The target is glutaredoxin from Eubacteriales.

Target sequence: MKKVIMYGSPMCGDCVEAKKVLEAEQIRYGYVDVTAGMAHLKKFLNLRDNRPEFDAVKAEGKIGIPCFVVDDKDLYIMLPEDLDVLR

Starting nanobody, numbered sequentially along its chain: EVQLVESGGGVVQPGGSLRLSCAASGSTFDIDVEAWYRQAPGKQRELVALINSGGGTTSADSVKGRFTISRVNAKDTVYLQMNSLRPEDTALYYCYMETRRRFVRRIYWGQGTLVTVSS

A model of the two together, with the target as the first chain:
């Protein structure tokens, strides 16, 4: 069973939908609400500032949520097509 | 499924020009972003230029004013015009596409086309 951390916000429609998919597929995940407070936002910004997966997102001026970090290593922005990578 | 095929790489002298092409085949619905990345030996892969679904473009500072990304929708093809080439532009250039349908994102990479700038 993989460790999955989802960064998102209840104000983000894609994040709300992604949570529904993960729960329907019985995929366990920890949730970090990047809008809940400065500590959570800072944790997300450290990822966004340092991971190359955010290059296109930053070039477009987008936030980059929902974001999924698997086993503190692999990072996906939006749900991946193959959900088994999160299992 | 989408397949991306790059072409147009080669050997060119400093100051020269090349035009890279990336042809997409398959189901290209809901394209969100198309881009060119490059990777020089011993370096991390870096974004070179990006074009969004609305036609807006962005380029890396290192190539700004010299490289231009463009798209011809009728041909499902994205181009990278590279002018005033420098030895530091030598790299394997990759075509990149993101599609987004509903809340699921797919990423596609080409196999790369080599650009060598040497005298």
């Amino acid at each position: 069973m993989k460790k999955v951390i989802m960064y998102g916000s209840p104000m983000c429609g894609d994040c709300v939908e992604a949570k529904k998919v993960l729960e329907a597929e019985q995929i366990r995940y920890g949730y970090v609400d990047v809008t809940a407070g400065m500590a959570h936002l800072k944790k997300f910004l450290n990822l966004r500032d340092n991971r190359p997966e955010f290059d296109a997102v930053k070039a477009e001026g987008k936030i980059g949520i929902p974001c999924f970090v698997v086993d503190d290593k692999d990072l996906y922005i939006m749900l991946p097509e193959d959900l088994d990578v999160l299992r | 499924e989408v397949q991306l095929v790059e072409s147009g790489g080669g050997v060119v002298q400093p100051g020269g020009s090349l035009r890279l092409s990336c042809a997409a085949s398959g189901s290209t619905f809901d394209i969100d972003v198309e881009a060119w990345y490059r990777q020089a030996p011993g370096k991390q892969r870096e974004l070179v230029a990006l074009i969004n679904s609305g036609g807006g473009t962005t380029s890396a500072d290192s190539v700004k004013g010299r490289f231009t990304i463009s798209r011809v929708n009728a041909k499902d093809t994205v181009y990278l015009q590279m002018n005033s080439l420098r030895p530091e532009d030598t790299a394997l250039y990759y075509c990149y596409m993101e599609t987004r349908r509903r809340f699921v994102r797919r990423i596609y990479w080409g196999q790369g086309t080599l650009v060598t700038v040497s005298s």

All structures and outcomes described here are computed predictions rather than measurements.

## Design 1: positions 33 and 50

The nanobody is mutated from V to W at position 33 in CDR1 and from L to F at position 50 in CDR2. The parent, meaning the best design so far, is the starting nanobody, which has no reliable placement on the target and hence no assignable contacts. Per the model, the pair probably lowers affinity. The variant cannot be placed either, so the cause is unknown.

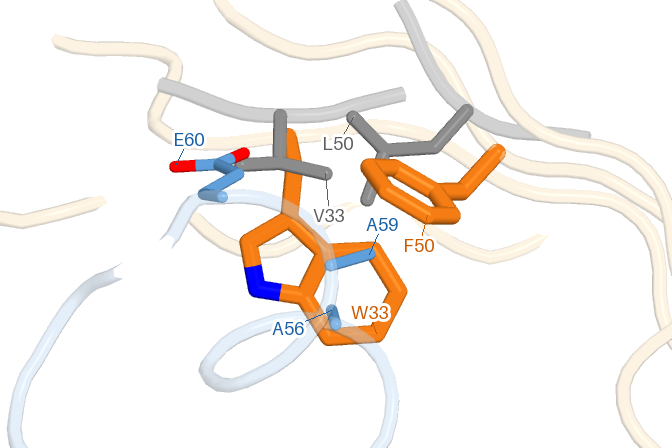
L to F at position 50 and V to W at position 33, with old side chains gray, new ones orange, and target A56, A59 and E60 blue. Here and below, any dashes link polar atoms that lie close in one sampled model; the description keeps to bonds found in a majority of the models.

## Design 2: positions 98 and 100

Two charged CDR3 residues with unknown partners change: E to L at position 98 and R to E at position 100. By the model's reckoning, this variant is a weaker binder than the parent. No dependable complex emerges to show which mutation is responsible.

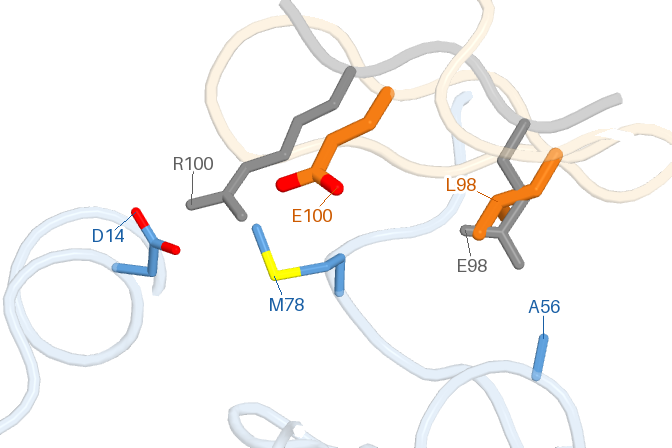
R to E at position 100 and E to L at position 98, with target D14, A56 and M78.

## Design 3: position 105

R to I at position 105 exchanges a long, positive CDR3 side chain for a branched hydrocarbon. In the prediction, the variant looks like a worse binder than the parent. Arginine appears preferable, although neither residue has trustworthy contacts to explain why.

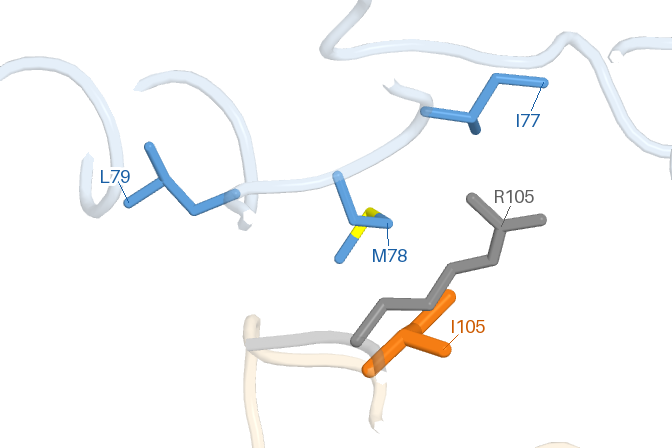
R to I at position 105, with target I77, M78 and L79.

## Design 4: positions 50 and 52

L to N at position 50 and N to R at position 52 make CDR2 more polar and add a positive charge. In this variant, predicted recognition of the target is poorer. The binding geometry remains uncertain, and the two effects cannot be separated.

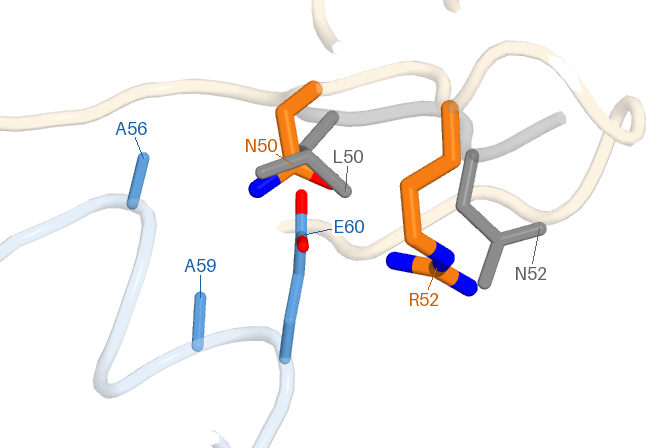
L to N at position 50 and N to R at position 52, with target A56, A59 and E60.

## Design 5: positions 50 and 105

Still on the starting sequence, L to K at position 50 adds a charge, while R to K at position 105 conserves one. According to the structural model, the pair decreases binding. Again the placement is too uncertain to supply a reason.

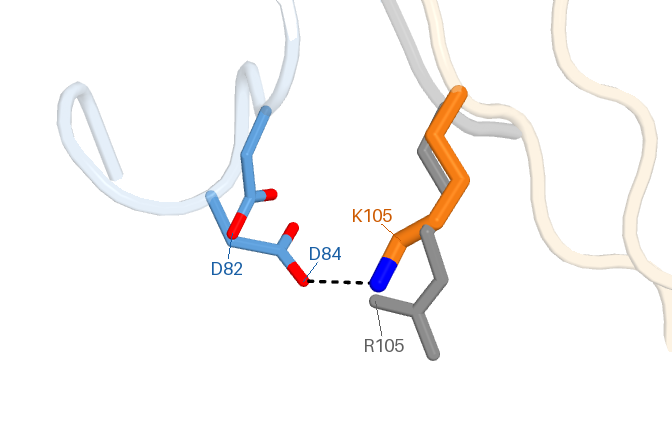
R to K at position 105, with the old binder laid onto the new pose and target D82 and D84 drawn.

## Design 6: position 99

T to R at position 99 puts a long, positive side chain in place of a small CDR3 residue with no assignable contacts. Per the model, the mutation probably boosts affinity, and this design becomes the parent.

The nanobody now adopts a credible position, with R99 just grazing target E81. Attraction to an acidic surface may contribute, but no salt bridge from R99 is seen, and so slight a contact does not fully explain the gain.

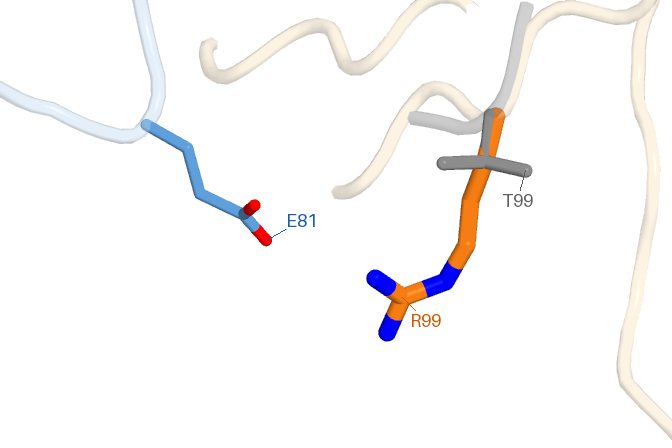
T to R at position 99, with target E81.

## Design 7: positions 96 and 102

Y to M at position 96 accompanies R to Q at position 102. In the parent, Y96 brushes target A56 and R102 forms a salt bridge with target E17. By the model's reckoning, the variant is a weaker binder than the parent.

The complex is no longer well defined. Neutral glutamine cannot keep the salt bridge, a plausible cost, though removing the tyrosine may also matter.

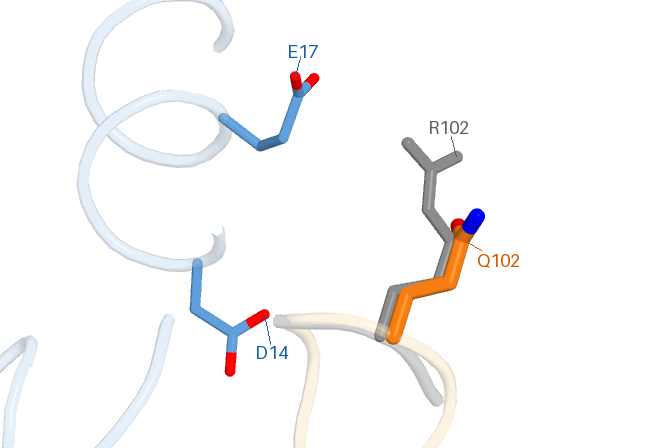
R to Q at position 102, with target D14 and E17.

## Design 8: position 50

L to P at position 50 replaces a leucine that rests against the target's helical residues A56 and E60. The variant looks like a far worse binder than the parent in the model.

It has no reliable placement. Proline lacks both leucine's reach and a backbone NH, so it may sacrifice the packing and also distort the nanobody's strand at the start of CDR2.

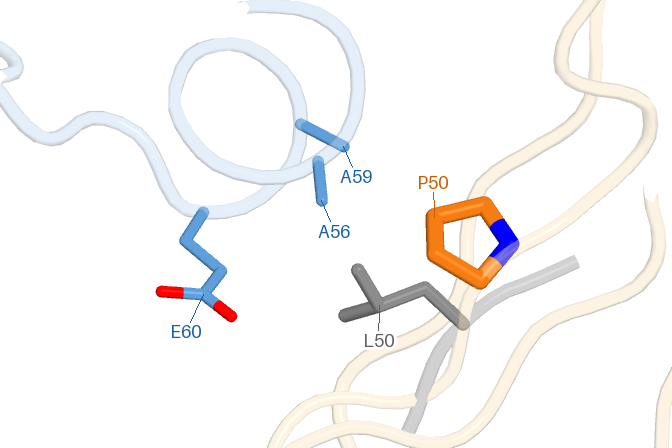
L to P at position 50, with target A56, A59 and E60.

## Design 9: positions 100 and 103

The mutations are R to Q at position 100 and F to Y at position 103. The parent's R100 forms a salt bridge with target E60, touches M78 and lies near the like-charged K62. Its F103 contacts target D14, E17, A18, V21 and L79, with a backbone hydrogen bond to L79. Predicted recognition of the target is poorer in this variant.

No new contacts can be trusted. Either the loss of an ion pair or a hydroxyl forced into a snug site could be responsible.

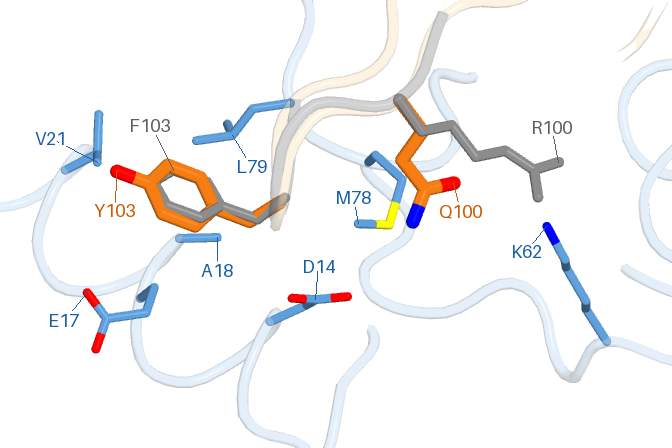
F to Y at position 103 and R to Q at position 100, with target D14, E17, A18, V21, K62, M78 and L79.

## Design 10: position 96

Y to R at position 96 replaces the ring that lightly touches target A56. According to the structural model, this decreases binding.

R96 makes the same marginal contact, so the contacts leave the loss unexplained. Extra positive charge is apparently not useful everywhere, even against a site rich in acidic residues.

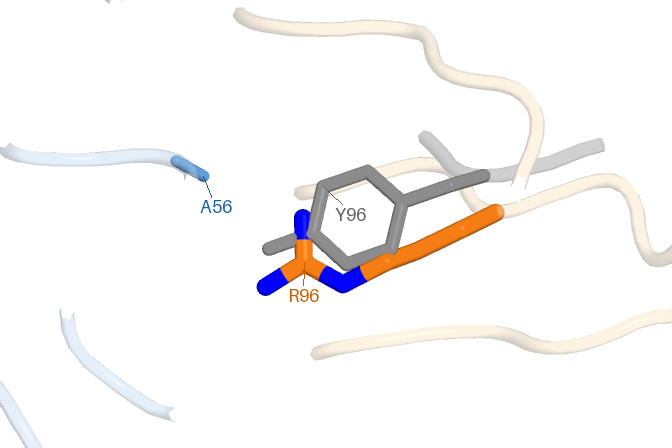
Y to R at position 96, with target A56.

## Design 11: position 104

V to F at position 104 enlarges a CDR3 residue whose only target partner is E81. Per the model, the mutation probably boosts affinity greatly. This design, carrying R99 and F104, becomes the parent.

The ring keeps the contact with target E81 and also reaches V21, L79 and L83, probably covering a hydrophobic patch that valine is too short to span. That seems to outweigh losses nearby: binder R102 gives up its salt bridge to target E17, and binder F103 its contacts with target A18 and V21.

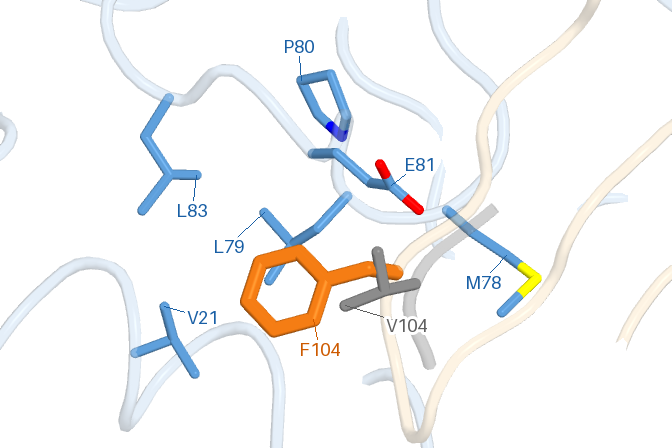
V to F at position 104, with target V21, M78, L79, P80, E81 and L83.

## Design 12: positions 96 and 105

Y to I at position 96 is combined with R to E at position 105. The parent's Y96 now lies against target A56. Its R105 runs along target I77 and M78, hydrogen-bonds to the I77 backbone and makes a main-chain hydrogen bond with L79. By the model's reckoning, the variant is a much weaker binder than the parent.

Its placement becomes uncertain. Glutamate cannot replace arginine as a hydrogen-bond donor and may be repelled by the acidic site, but the mutation at 96 could share the blame.

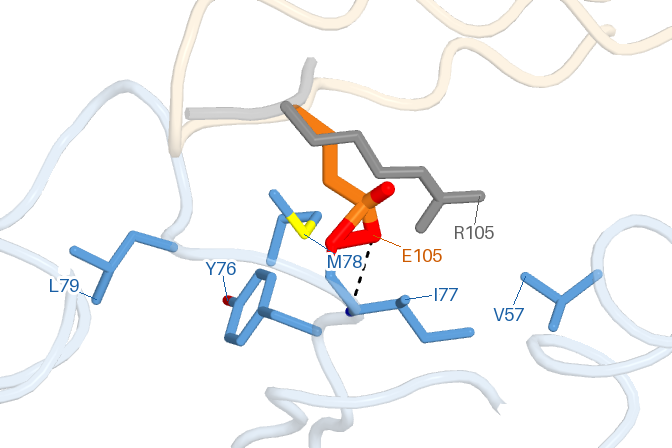
R to E at position 105, with target V57, Y76, I77, M78 and L79.

## Design 13: position 105

R to Q at position 105 alters only the arginine lying along target I77, M78 and L79. As modelled, the variant looks like a far worse binder than the parent.

Q105 keeps the M78 contact and the main-chain bond to L79, but loses both interactions with I77. Binder F103 regains target V21, and binder E98 no longer sits near the like-charged target E60, yet neither compensates. Arginine's hold on I77, its charge, or both are probably important.

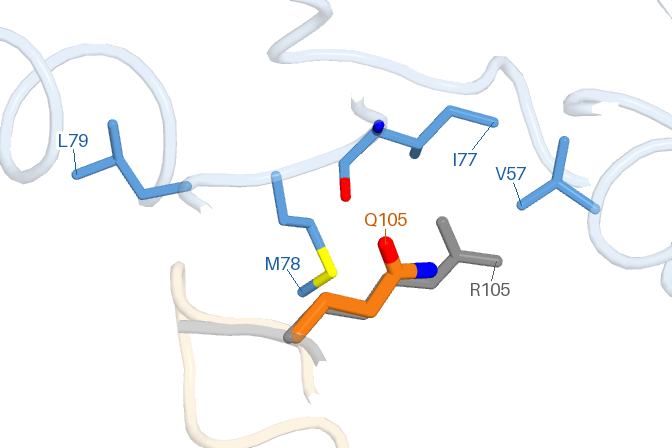
R to Q at position 105, with target V57, I77, M78 and L79.

## Design 14: positions 103 and 106

F to P at position 103 comes with R to K at position 106. The parent's F103 touches target E17 and shares a backbone hydrogen bond with L79, while its R106 rests on target E81. In this variant, predicted recognition is far better, and both mutations pass into the new parent.

P103 contacts target E17, A18 and V21 and keeps the L79 bond, presumably through its carbonyl. K106 still touches E81. Binder R102 gains packing against target G13 and D14 and a salt bridge with D14. Proline may fix the loop in a shape that fits this helix, but its effect is not isolated from that of the lysine.

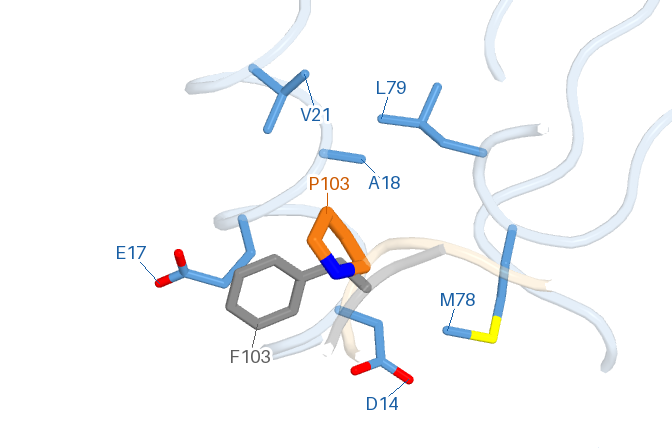
F to P at position 103, with target D14, E17, A18, V21, M78 and L79.

## Design 15: positions 58 and 104

T to S at position 58 removes a methyl group in CDR2, and F to Y at position 104 adds a hydroxyl. The parent's T58 touches target A59 and hydrogen-bonds to its backbone, while F104 covers target V21, L79, E81 and L83. According to the structural model, the pair leaves binding essentially unaffected, and the parent is retained.

Y104 keeps the same partners, suggesting that the ring is what matters. S58 loses the hydrogen bond and only skims A59, so that bond may be dispensable, unless the two effects cancel.

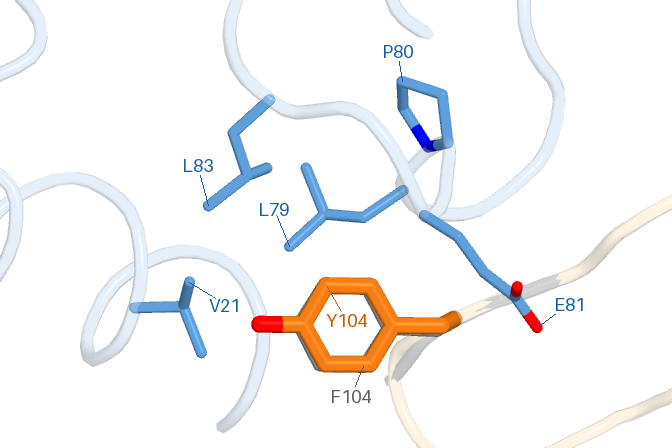
F to Y at position 104, with target V21, L79, P80, E81 and L83.

## Design 16: position 33

V to N at position 33 places an amide where valine only just reaches target E60. Per the model, this probably lowers affinity sharply.

N33 hydrogen-bonds to E60, and binder Y37 and N52 gain contacts with target D55 and E60, respectively. However, binder L50 loses E60, and binder T58 loses both its packing and its bond to target A59. The new hydrogen bond may come at the price of a poorer overall fit against this helix.

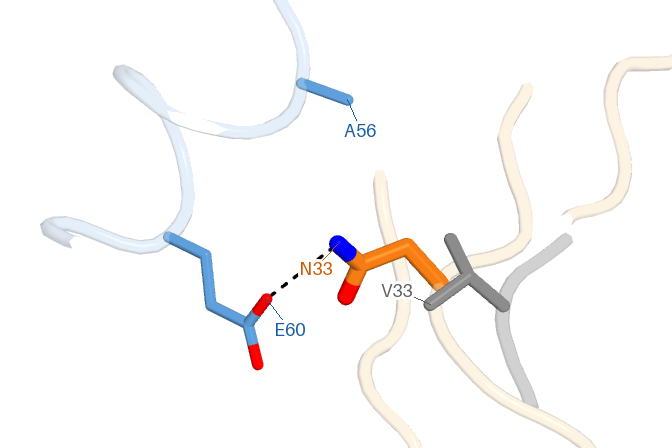
V to N at position 33, with target A56 and E60.

## Design 17: positions 98 and 105

E to Q at position 98 is paired with R to Y at position 105. The parent's E98 lies near the similarly negative target E60, and its R105 engages target I77, M78 and L79. By the model's reckoning, the variant is a much weaker binder than the parent.

Q98 has no consistent partner, and binder Y96 loses target A56. Y105 keeps hydrogen bonds to the target backbone at I77 and L79 and packs from Y76 through L79, so contacts alone explain little. Loss of the positive charge at 105 would agree with design 13, although Q98 may contribute.

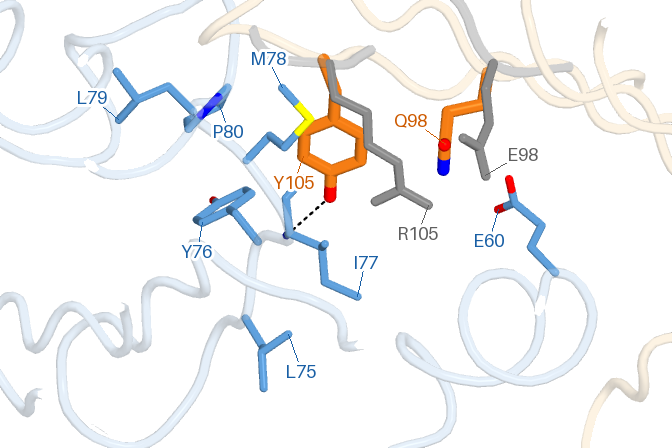
R to Y at position 105 and E to Q at position 98, with target E60 and L75 through P80.

## Design 18: position 100

R to K at position 100 conserves the charge of a residue that, in this parent, touches target M78 and lies near the positive K62. The variant looks like neither a better nor a worse binder in the prediction, and the parent stays.

K100 keeps both neighbours and adds a salt bridge to target E60, against which binder V33 now packs. These additions bring no clear benefit, perhaps because a surface ion pair barely repays the cost of displacing water.

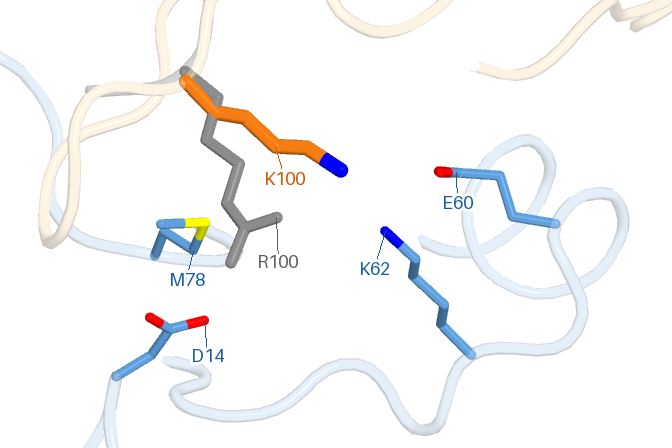
R to K at position 100, with target D14, E60, K62 and M78.

## What the target favors

The best design overall is design 14, predicted to bind far better than the start and with a confidently modelled interface. It carries T to R at position 99, F to P at position 103, V to F at position 104 and R to K at position 106.

Final sequence: EVQLVESGGGVVQPGGSLRLSCAASGSTFDIDVEAWYRQAPGKQRELVALINSGGGTTSADSVKGRFTISRVNAKDTVYLQMNSLRPEDTALYYCYMERRRRPFRKIYWGQGTLVTVSS

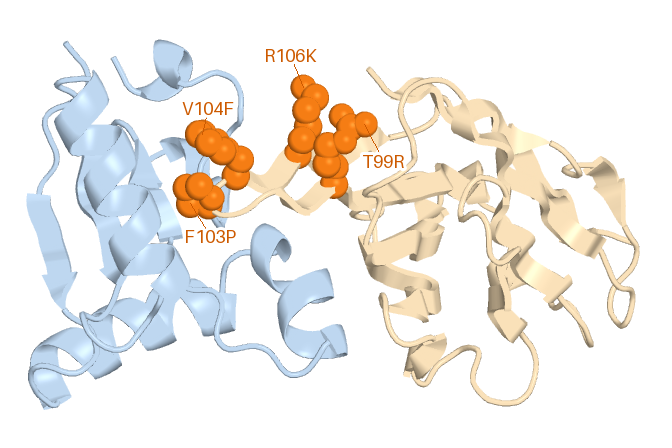
The final complex, with the target pale blue, the binder pale orange and the side chains that differ from the start as orange spheres.

The predictions favor an interface carried by CDR3, whose backbone pairs with target L79 at binder positions 103 and 105. The clearest preferences are an aromatic ring at 104, over target V21, L79 and L83, and arginine at 105, along target I77 and M78. Arginine at 99 also helps despite scant contact. Proline at 103 and lysine at 106 are favored as a pair, in a loop that brings binder R102 to target D14. Position 100 accepts either arginine or lysine.

A second patch sets binder L47, L50, T58 and Y96 against the target helix bearing D55, A56, A59 and E60. Here the predictions favor keeping leucine at 50, tyrosine at 96 and valine at nearby 33, and avoiding proline, arginine and asparagine at those respective positions. They also argue against replacing R105, since every design that does so fares worse, and against assuming that an added hydrogen bond or salt bridge is a gain in itself.